# Binder variants against a helix-hairpin-helix domain-containing protein

The target was a helix-hairpin-helix domain-containing protein from Actinomycetes.

Target sequence: MTSLAQLRRTALSLPGTAERSTGPGTKSFTVRDKRFAALGKDGHVQLHLPAADADEVLAAHPTAERLTRGTTPIGVRLPIGDINGQQLNHWVRRAWLAHAPKRLAAQAQAADTAAAGEVGDLPRAIGGPATRALANVGITTLAQVAELSEAELLAMHGVGPKAVRLLGEALVATGHRPKG

Starting binder sequence: SAEEVEAIYEIVQFGFEDTSSAFDDIEDALIEAGSEEAARLLRIVKRIYARISRIMNRILDRLAREAERLAQ

In silico complex, binder last:
């Protein structure tokens, strides 16, 4: 059952997001003080979405209603129990993207691309710059890293001695044999 | 009434959100134009405005709770 706890987890995972209480029993989530999601005391989640996204939610969820400011549509509302966690995560992120400052939204999308490039087994501890440098040459797994020497790794711009050491440790820990 | 306080809250919050979006757009344009000092000053204005908005929201939230309690 989707709940406030799941809404909070999803919303607060997004950069620049804070929670505030607004009125009796309402919990709102803001990015740089602009609301993008809320849960009212009636158990309805509110999602501040662009019209096209709102239309999609309304088409997919019979209990969803358009959320308006006067006559101006601002999003949707629906019982939180009527949306599963994967759908909630998707629409909360869409709401956040619509309200986040452009610079912050671009940073988050760049970080997601870097994290998606970590789909393999590279250790997070090597950092974003090293992960991106390796991904730029098609290296996303420890098996691929094992095919390179320390000297070859160090030669990559953005891959420093600390990253090379951490990669070597990960190779040993996962049973790969570093080339040297 | 509780309804009147809620309406005032929504007007205030939407006004803040509209203004904040405009400030964000202006800041982005200033950065793209290389006007670093102007962007810094705008960020200070944005912080002050956000603080005032949070204070106003807290006061309106308290008024809404009191209005609802009195209507019980």
């Amino acid at each position: 059952m989707t709940s406030l706890a799941q809404l909070r987890r999803t919303a607060l995972s997004l950069p620049g997001t804070a929670e505030r209480s607004t009125g009796p029993g309402t919990k709102s989530f803001t990015v740089r003080d602009k609301r993008f999601a809320a849960l009212g005391k009636d158990g309805h989640v509110q999602l501040h979405l662009p019209a096209a996204d709102a239309d999609e939610v309304l088409a997919a969820h019979p209990t969803a209603e358009r959320l308006t400011r006067g006559t101006t549509p601002i999003g949707v509302r629906l019982p939180i129990g009527d949306i599963n966690g994967q759908q909630l995560n998707h629409w909360v992120r869409r709401a956040w993207l619509a309200h986040a400052p452009k610079r912050l939204a671009a940073q988050a999308q760049a970080a997601d691309t870097a994290a998606a490039g970590e789909v393999g087994d590279l250790p997070r501890a090597i950092g974003g710059p090293a992960t991106r440098a390796l991904a730029n040459v098609g290296i996303t797994t420890l098996a691929q890293v094992a095919e390179l020497s320390e000297a070859e790794l160090l030669a990559m711009h953005g891959v420093g001695p600390k990253a090379v050491r951490l990669l070597g440790e990960a190779l040993v820990a996962t049973g790969h044999r570093p080339k040297g | 009434s509780a309804e009147e306080v809620e309406a005032i809250y929504e007007i205030v919050q939407f006004g803040f959100e509209d203004t904040s979006s405009a400030f964000d757009d202006i800041e982005d344009a200033l950065i793209e134009a290389g006007s670093e000092e102007a962007a810094r000053l705008l960020r200070i204005v944005k912080r002050i405005y956000a603080r005032i908005s949070r204070i106003m929201n807290r006061i309106l939230d308290r008024l809404a709770r009191e209005a609802e309690r009195l209507a019980q």

All structures and outcomes described here came from computed predictions of the interface, not from measurements of affinity.

## Y9A and E17L

The first variant combined Y9A and E17L in helix 1 of the binder and was predicted to bind worse than the starting design, which served as the baseline. The changes removed an aromatic ring and a negative charge. Neither design could be placed reliably on the target, so contacts could not explain the result.

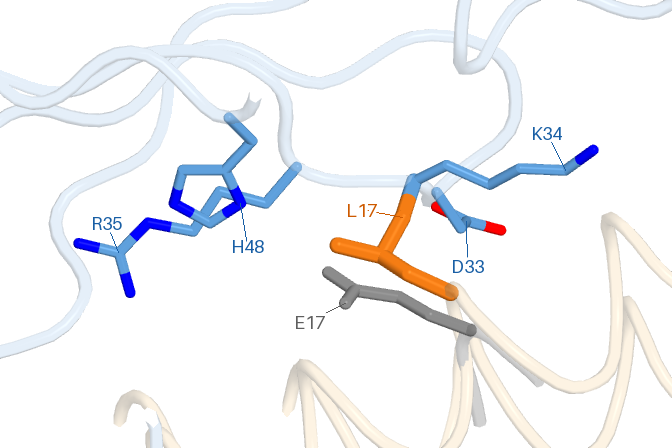
The binder's E17L change, with the old side chain in gray, the new one in orange and target residues D33, K34, R35 and H48 in blue. In every panel, a dashed line is a polar contact in that particular model; the text goes by what most predictions agree on, which may be fewer bonds.

## Q13W

Q13W, also in helix 1, was predicted to weaken binding. It exchanged a flexible amide, able to donate and accept hydrogen bonds, for a bulky indole. The binder's placement remained uncertain, leaving open whether size or hydrogen bonding mattered, and the change was dropped.

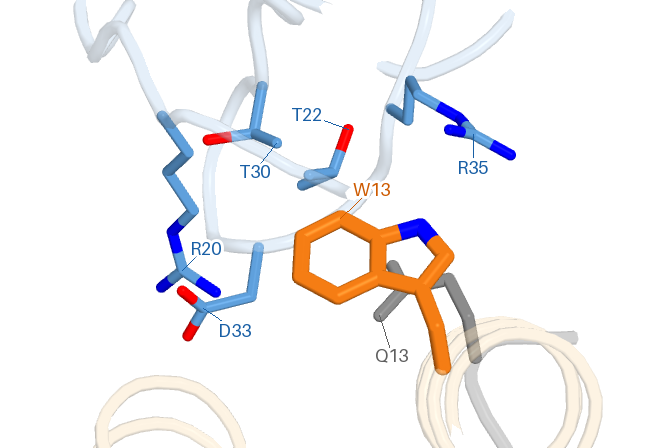
Q13W on the binder, shown with target residues R20, T22, T30, D33 and R35.

## D28N

The helix 1 variant D28N was predicted to bind worse than the baseline. Asparagine has nearly the shape of aspartate but is neutral, which suggested that the negative charge was useful. No dependable model of the complex was available to identify a partner for it.

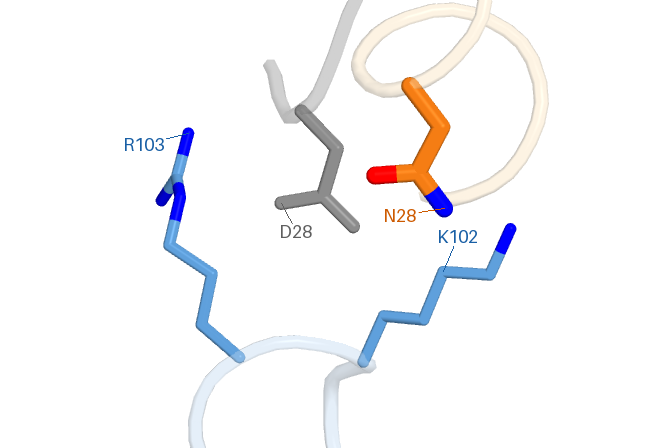
D28N on the binder, shown with target residues K102 and R103.

## D28W

D28W, at the same position, was also predicted to weaken binding and again gave no reliable structure. A small amide and a large aromatic group had both fared worse than aspartate, so their shared loss of charge was the simplest inference. The binder kept D28.

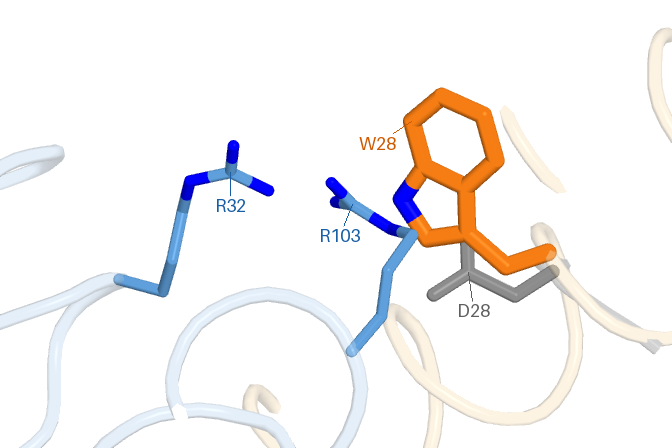
D28W with target residues R32 and R103, the old binder superimposed on the new pose.

## F14D and S21Q

Together, F14D and S21Q in helix 1 were predicted to weaken binding. One replaced a hydrophobic ring with a short acid, and the other lengthened a small polar side chain. Their effects could not be separated, and the models were too uncertain to assign contacts.

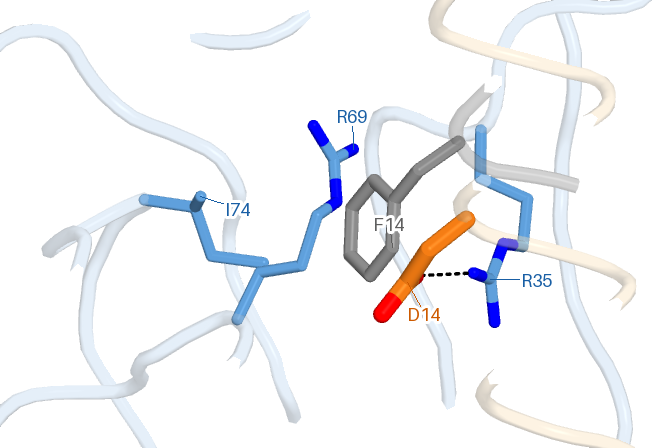
F14D on the binder, shown with target residues R35, R69 and I74.

## E17Y and N57E

A variant carrying E17Y in helix 1 and N57E in helix 2 was predicted to bind worse. Net charge was preserved, since one helix lost an acid as the other gained one. The location of the charge or the shape of the side chains may therefore have mattered, although no trustworthy complex supported either reading.

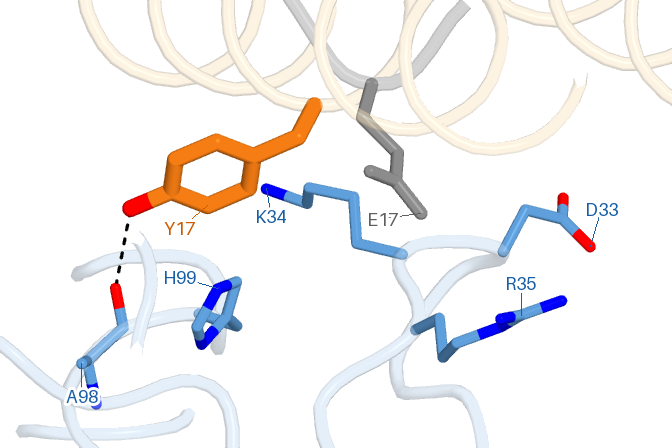
E17Y on the binder, shown with target residues D33, K34, R35, A98 and H99.

## F16N

Weaker binding was also predicted for F16N, which put a small polar amide in place of an aromatic ring on helix 1. Lost packing and the low helix propensity of asparagine were both possible causes, but the binding geometry was unresolved. The starting design remained the baseline.

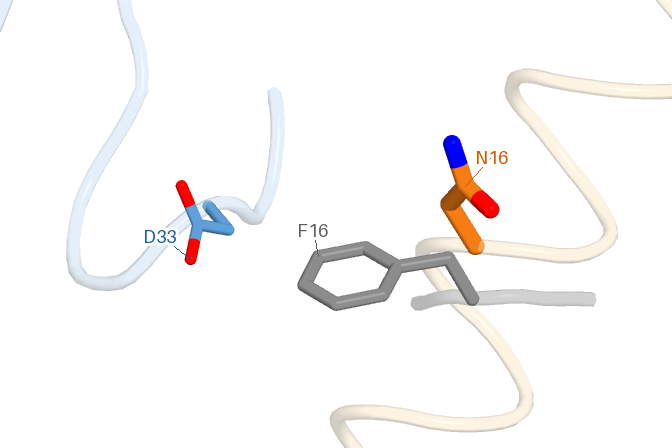
F16N on the binder, shown with target residue D33.

## K46E and R51H

The helix 2 changes K46E and R51H were predicted to strengthen binding. Unlike the baseline, this variant took up a well-defined position on the target. Binder E46 formed a salt bridge with target R32, whereas binder H51 had no consistent partner.

Both changes made the binder less positive, which plausibly eased its approach to a surface rich in arginine and lysine. Neither was tested alone, so the gain belonged to the pair. Both were carried forward in the new baseline.

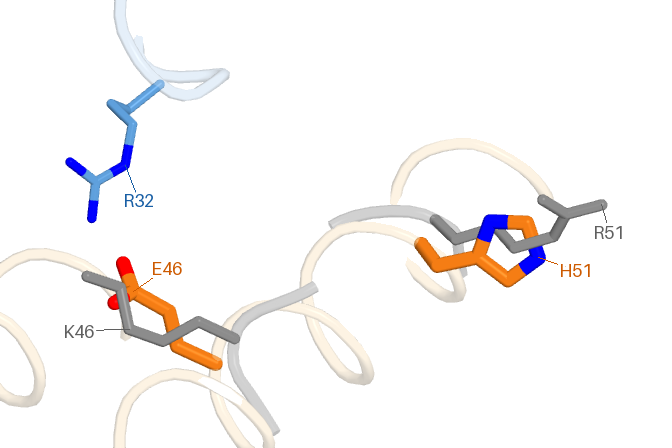
K46E and R51H on the binder, shown with target residue R32.

## I11T

I11T in helix 1 left predicted binding essentially unchanged. Neither isoleucine nor threonine engaged the target consistently. Elsewhere, binder E17 gained packing against target R35, and binder E27 formed salt bridges with target R32 and R103, while binder Q13 and R54 lost a backbone hydrogen bond and packing, respectively, at target D33. These shifts may have offset one another. The change was not kept.

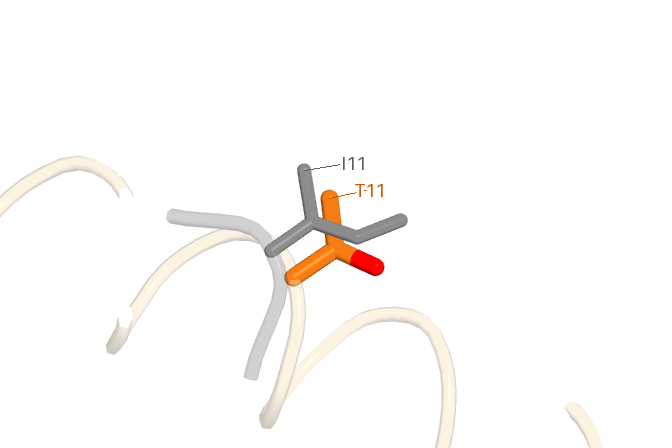
I11T on the binder, with no target residue near enough to be drawn.

## I31E

I31E in helix 1 was predicted to strengthen binding greatly. The isoleucine had rested against target R103, and the glutamate formed a salt bridge with that residue. A carboxylate can pair with the charged end of arginine as a hydrocarbon cannot, which probably accounted for part of the gain.

The wider interface also adjusted. Binder E17 packed against target R35, binder S20 hydrogen-bonded to the backbone of target R32, and binder E27 formed a salt bridge with R32. Binder E46 gave up its own bridge to R32, and binder R54 lost its packing and salt bridge with target D33. The E46 bridge was thus not essential to a favorable prediction. This variant became the baseline.

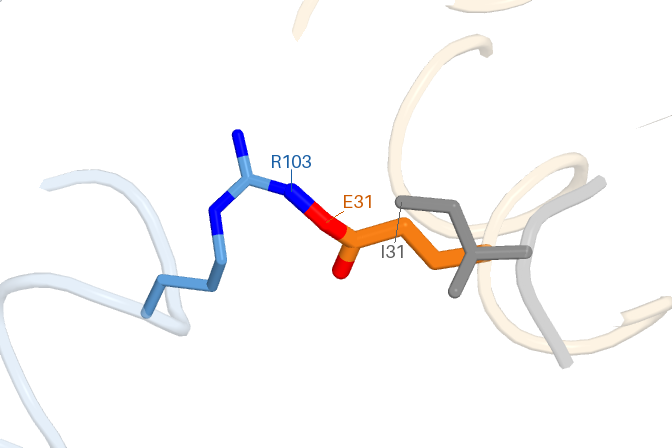
I31E on the binder, shown with target residue R103.

## I11T and A38S

With I11T in helix 1 and A38S in helix 2, the binder was predicted to bind about as well as the baseline. Neither position held a persistent contact with the target before or after, so the added hydroxyl groups presumably had little to offer the interface. Neither change was retained.

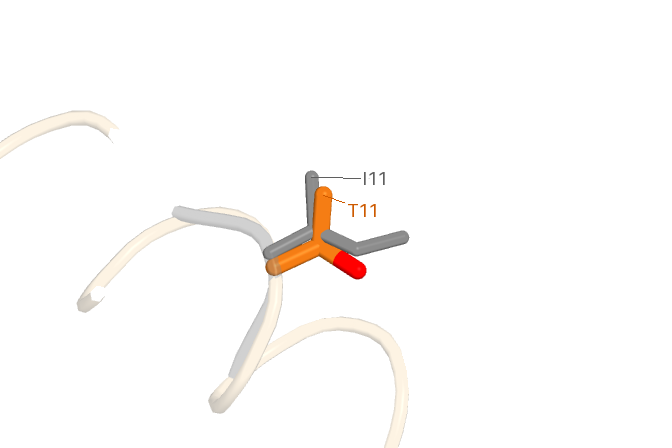
The binder's I11T change, with no target residue within drawing distance.

## Y9H

Y9H in helix 1 made little difference to predicted binding. Histidine lay against target T22 as tyrosine had, suggesting that the smaller ring supplied enough packing surface. Binder E68 also gained a contact with target G23, without evident net benefit. The baseline kept Y9.

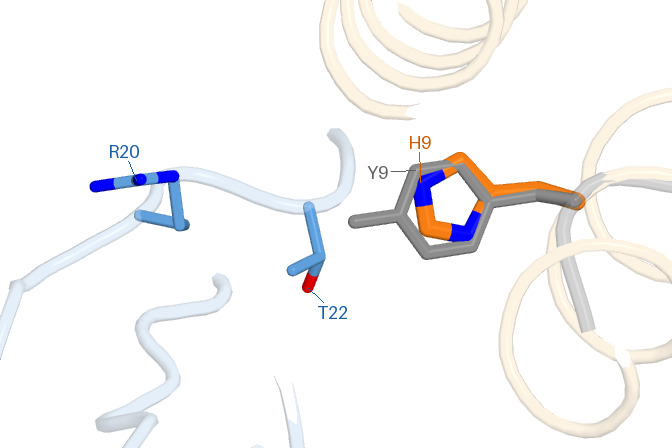
Y9H on the binder, shown with target residues R20 and T22.

## E6D and E17V

The helix 1 pair E6D and E17V was predicted to weaken binding sharply. Binder E6 had formed a salt bridge with target K41, which the shorter aspartate did not maintain. Binder E17 had packed against target K34 and R35, hydrogen-bonded to the R35 backbone and formed a salt bridge with its side chain. Valine preserved only the packing against K34.

New contacts from binder D24 to target P101 and from binder Y49 to the backbone of target R32 did not compensate. The lost polar interactions were a likely cause, although the share of each change was unknown. Both were discarded.

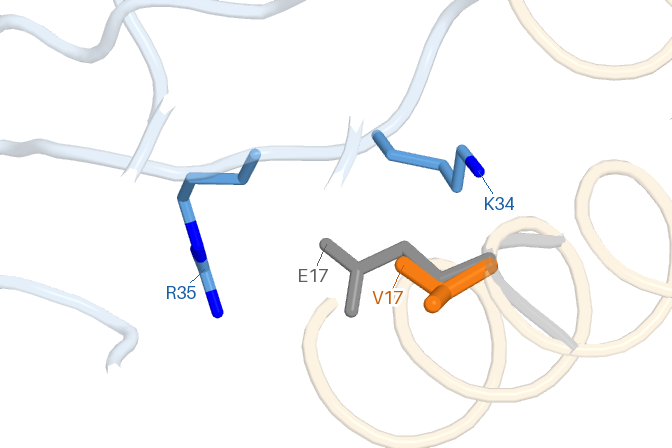
E17V with target residues K34 and R35, the old binder superimposed on the new pose.

## E10Q

Predicted binding held roughly steady with E10Q in helix 1. The glutamate's salt bridge to target R35 became a hydrogen bond from glutamine. A neutral polar contact appeared sufficient here, perhaps because binder E17 still offered R35 a negative charge. The change was not adopted.

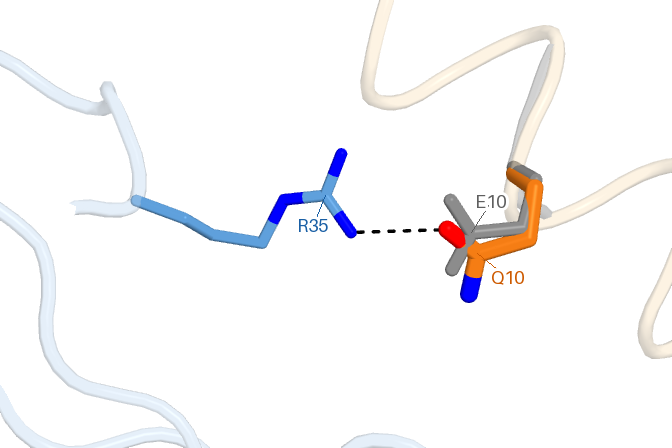
E10Q on the binder, shown with target residue R35.

## S20Y

The S20Y variant, altered in helix 1, was predicted to bind far worse. Serine had hydrogen-bonded to the backbone of target R32 and sat against K34. Tyrosine packed against target D33 and K34 but lost the hydrogen bond.

Binder Q13 also lost its bond to the target D33 backbone, and binder F16 and Y49 no longer packed against target D33 and R32, respectively. The large ring probably disturbed a close fit around this target loop. The baseline kept S20.

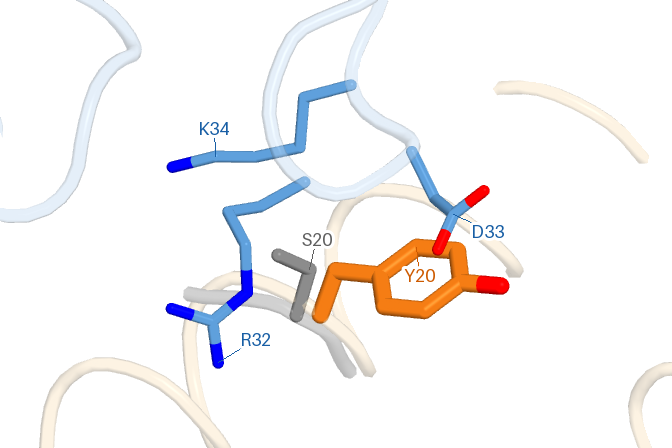
S20Y on the binder, shown with target residues R32, D33 and K34.

## E10D and F14N

Combining E10D and F14N in helix 1 was predicted to leave binding about the same. Aspartate preserved the salt bridge to target R35. Binder F14 had packed against target R35, R69 and I74, whereas asparagine hydrogen-bonded to R35, stayed against R69 and lost I74. The new polar contact may have made up for the reduced packing. The baseline was unchanged.

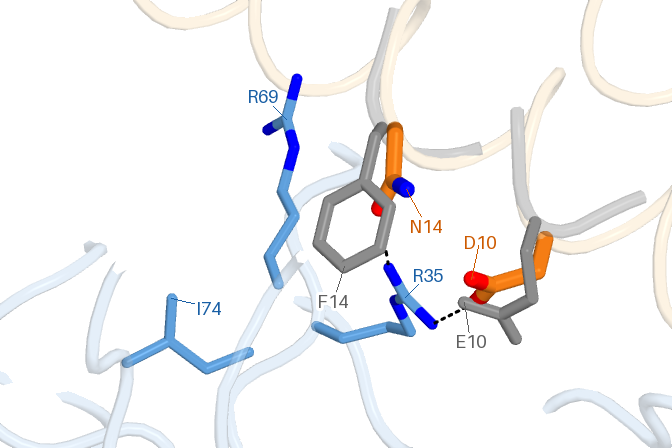
F14N and E10D on the binder, shown with target residues R35, R69 and I74.

## S20Y and Y49D

Much weaker binding was predicted for S20Y in helix 1 combined with Y49D in helix 2. Binder Y20 again lay against target D33 and K34 without serine's bond to the R32 backbone. Binder D49 formed a salt bridge with target R32, replacing tyrosine's packing on R32 and hydrogen bond to D33. Packing was also lost between binder F16 and target D33, and between binder E17 and target R35.

S20Y alone had produced a large predicted loss, so this variant showed only that Y49D did not rescue it. Neither change was kept.

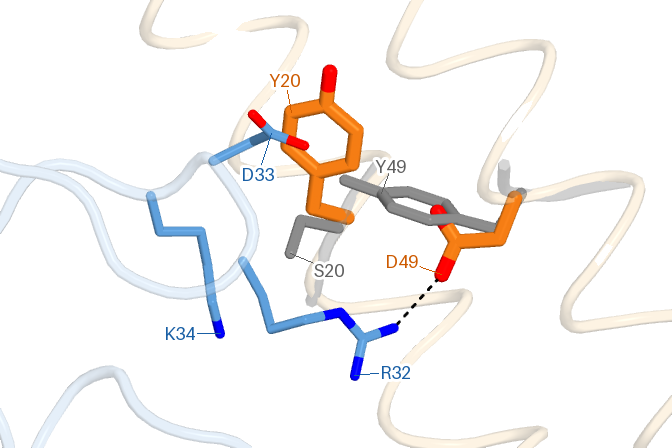
S20Y and Y49D on the binder, shown with target residues R32, D33 and K34.

## Final design: I31E, K46E and R51H

The best design carried I31E, K46E and R51H. It was predicted to bind far better than the starting design, and its interface was modelled with confidence.

Final binder sequence: SAEEVEAIYEIVQFGFEDTSSAFDDIEDALEEAGSEEAARLLRIVERIYAHISRIMNRILDRLAREAERLAQ

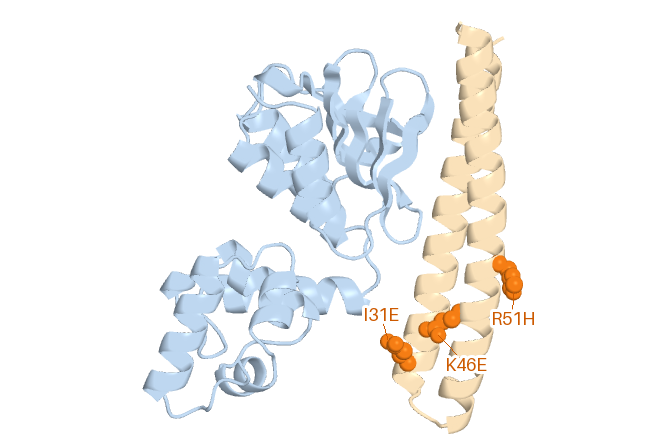
The whole final complex, with the target in pale blue, the binder in pale orange and the side chains that differ from the start as orange spheres.

## What the predictions favored

The predictions favored an acidic face on helix 1, matched to the target's arginines and lysines. In the final model, salt bridges joined binder E6 to target K41, E10 and E17 to R35, D18 to R69, D24 to R32 and K34, E27 to R32, D28 to K102, and E31 to R103. Glutamate at binder position 31 had the clearest support from a single change. Aspartate at 28 outperformed both neutral replacements in the starting design. Glutamate at 17 also appeared valuable, since every variant lacking it fared worse, although each carried a second change. On helix 2, the less positive pairing of E46 and H51 was preferred, even though neither residue contacted the target consistently in the final model.

A close fit around target R32, D33 and K34 was also favored. Binder S20 and Q13 hydrogen-bonded to the backbone there and F16 packed against D33, while Y49, S53 and N57 hydrogen-bonded to D33 from helix 2. Single changes supported serine over tyrosine at 20, glutamine over tryptophan at 13 and phenylalanine over asparagine at 16, though the last two were tested before the binder had a defined position.

Other binder sites were more tolerant. Position 9 accepted histidine, position 10 accepted glutamine or aspartate, and positions 11 and 38 accepted small polar residues. Position 14 tolerated asparagine alongside E10D, whereas aspartate there, alongside S21Q, fared worse in the starting design, so an added acid was no guarantee of improvement. Overall, the predictions favored acids placed within reach of basic target residues, and disfavored bulky rings at binder positions 13 and 20, loss of the charge at 28, and the combined loss of the glutamates at 6 and 17.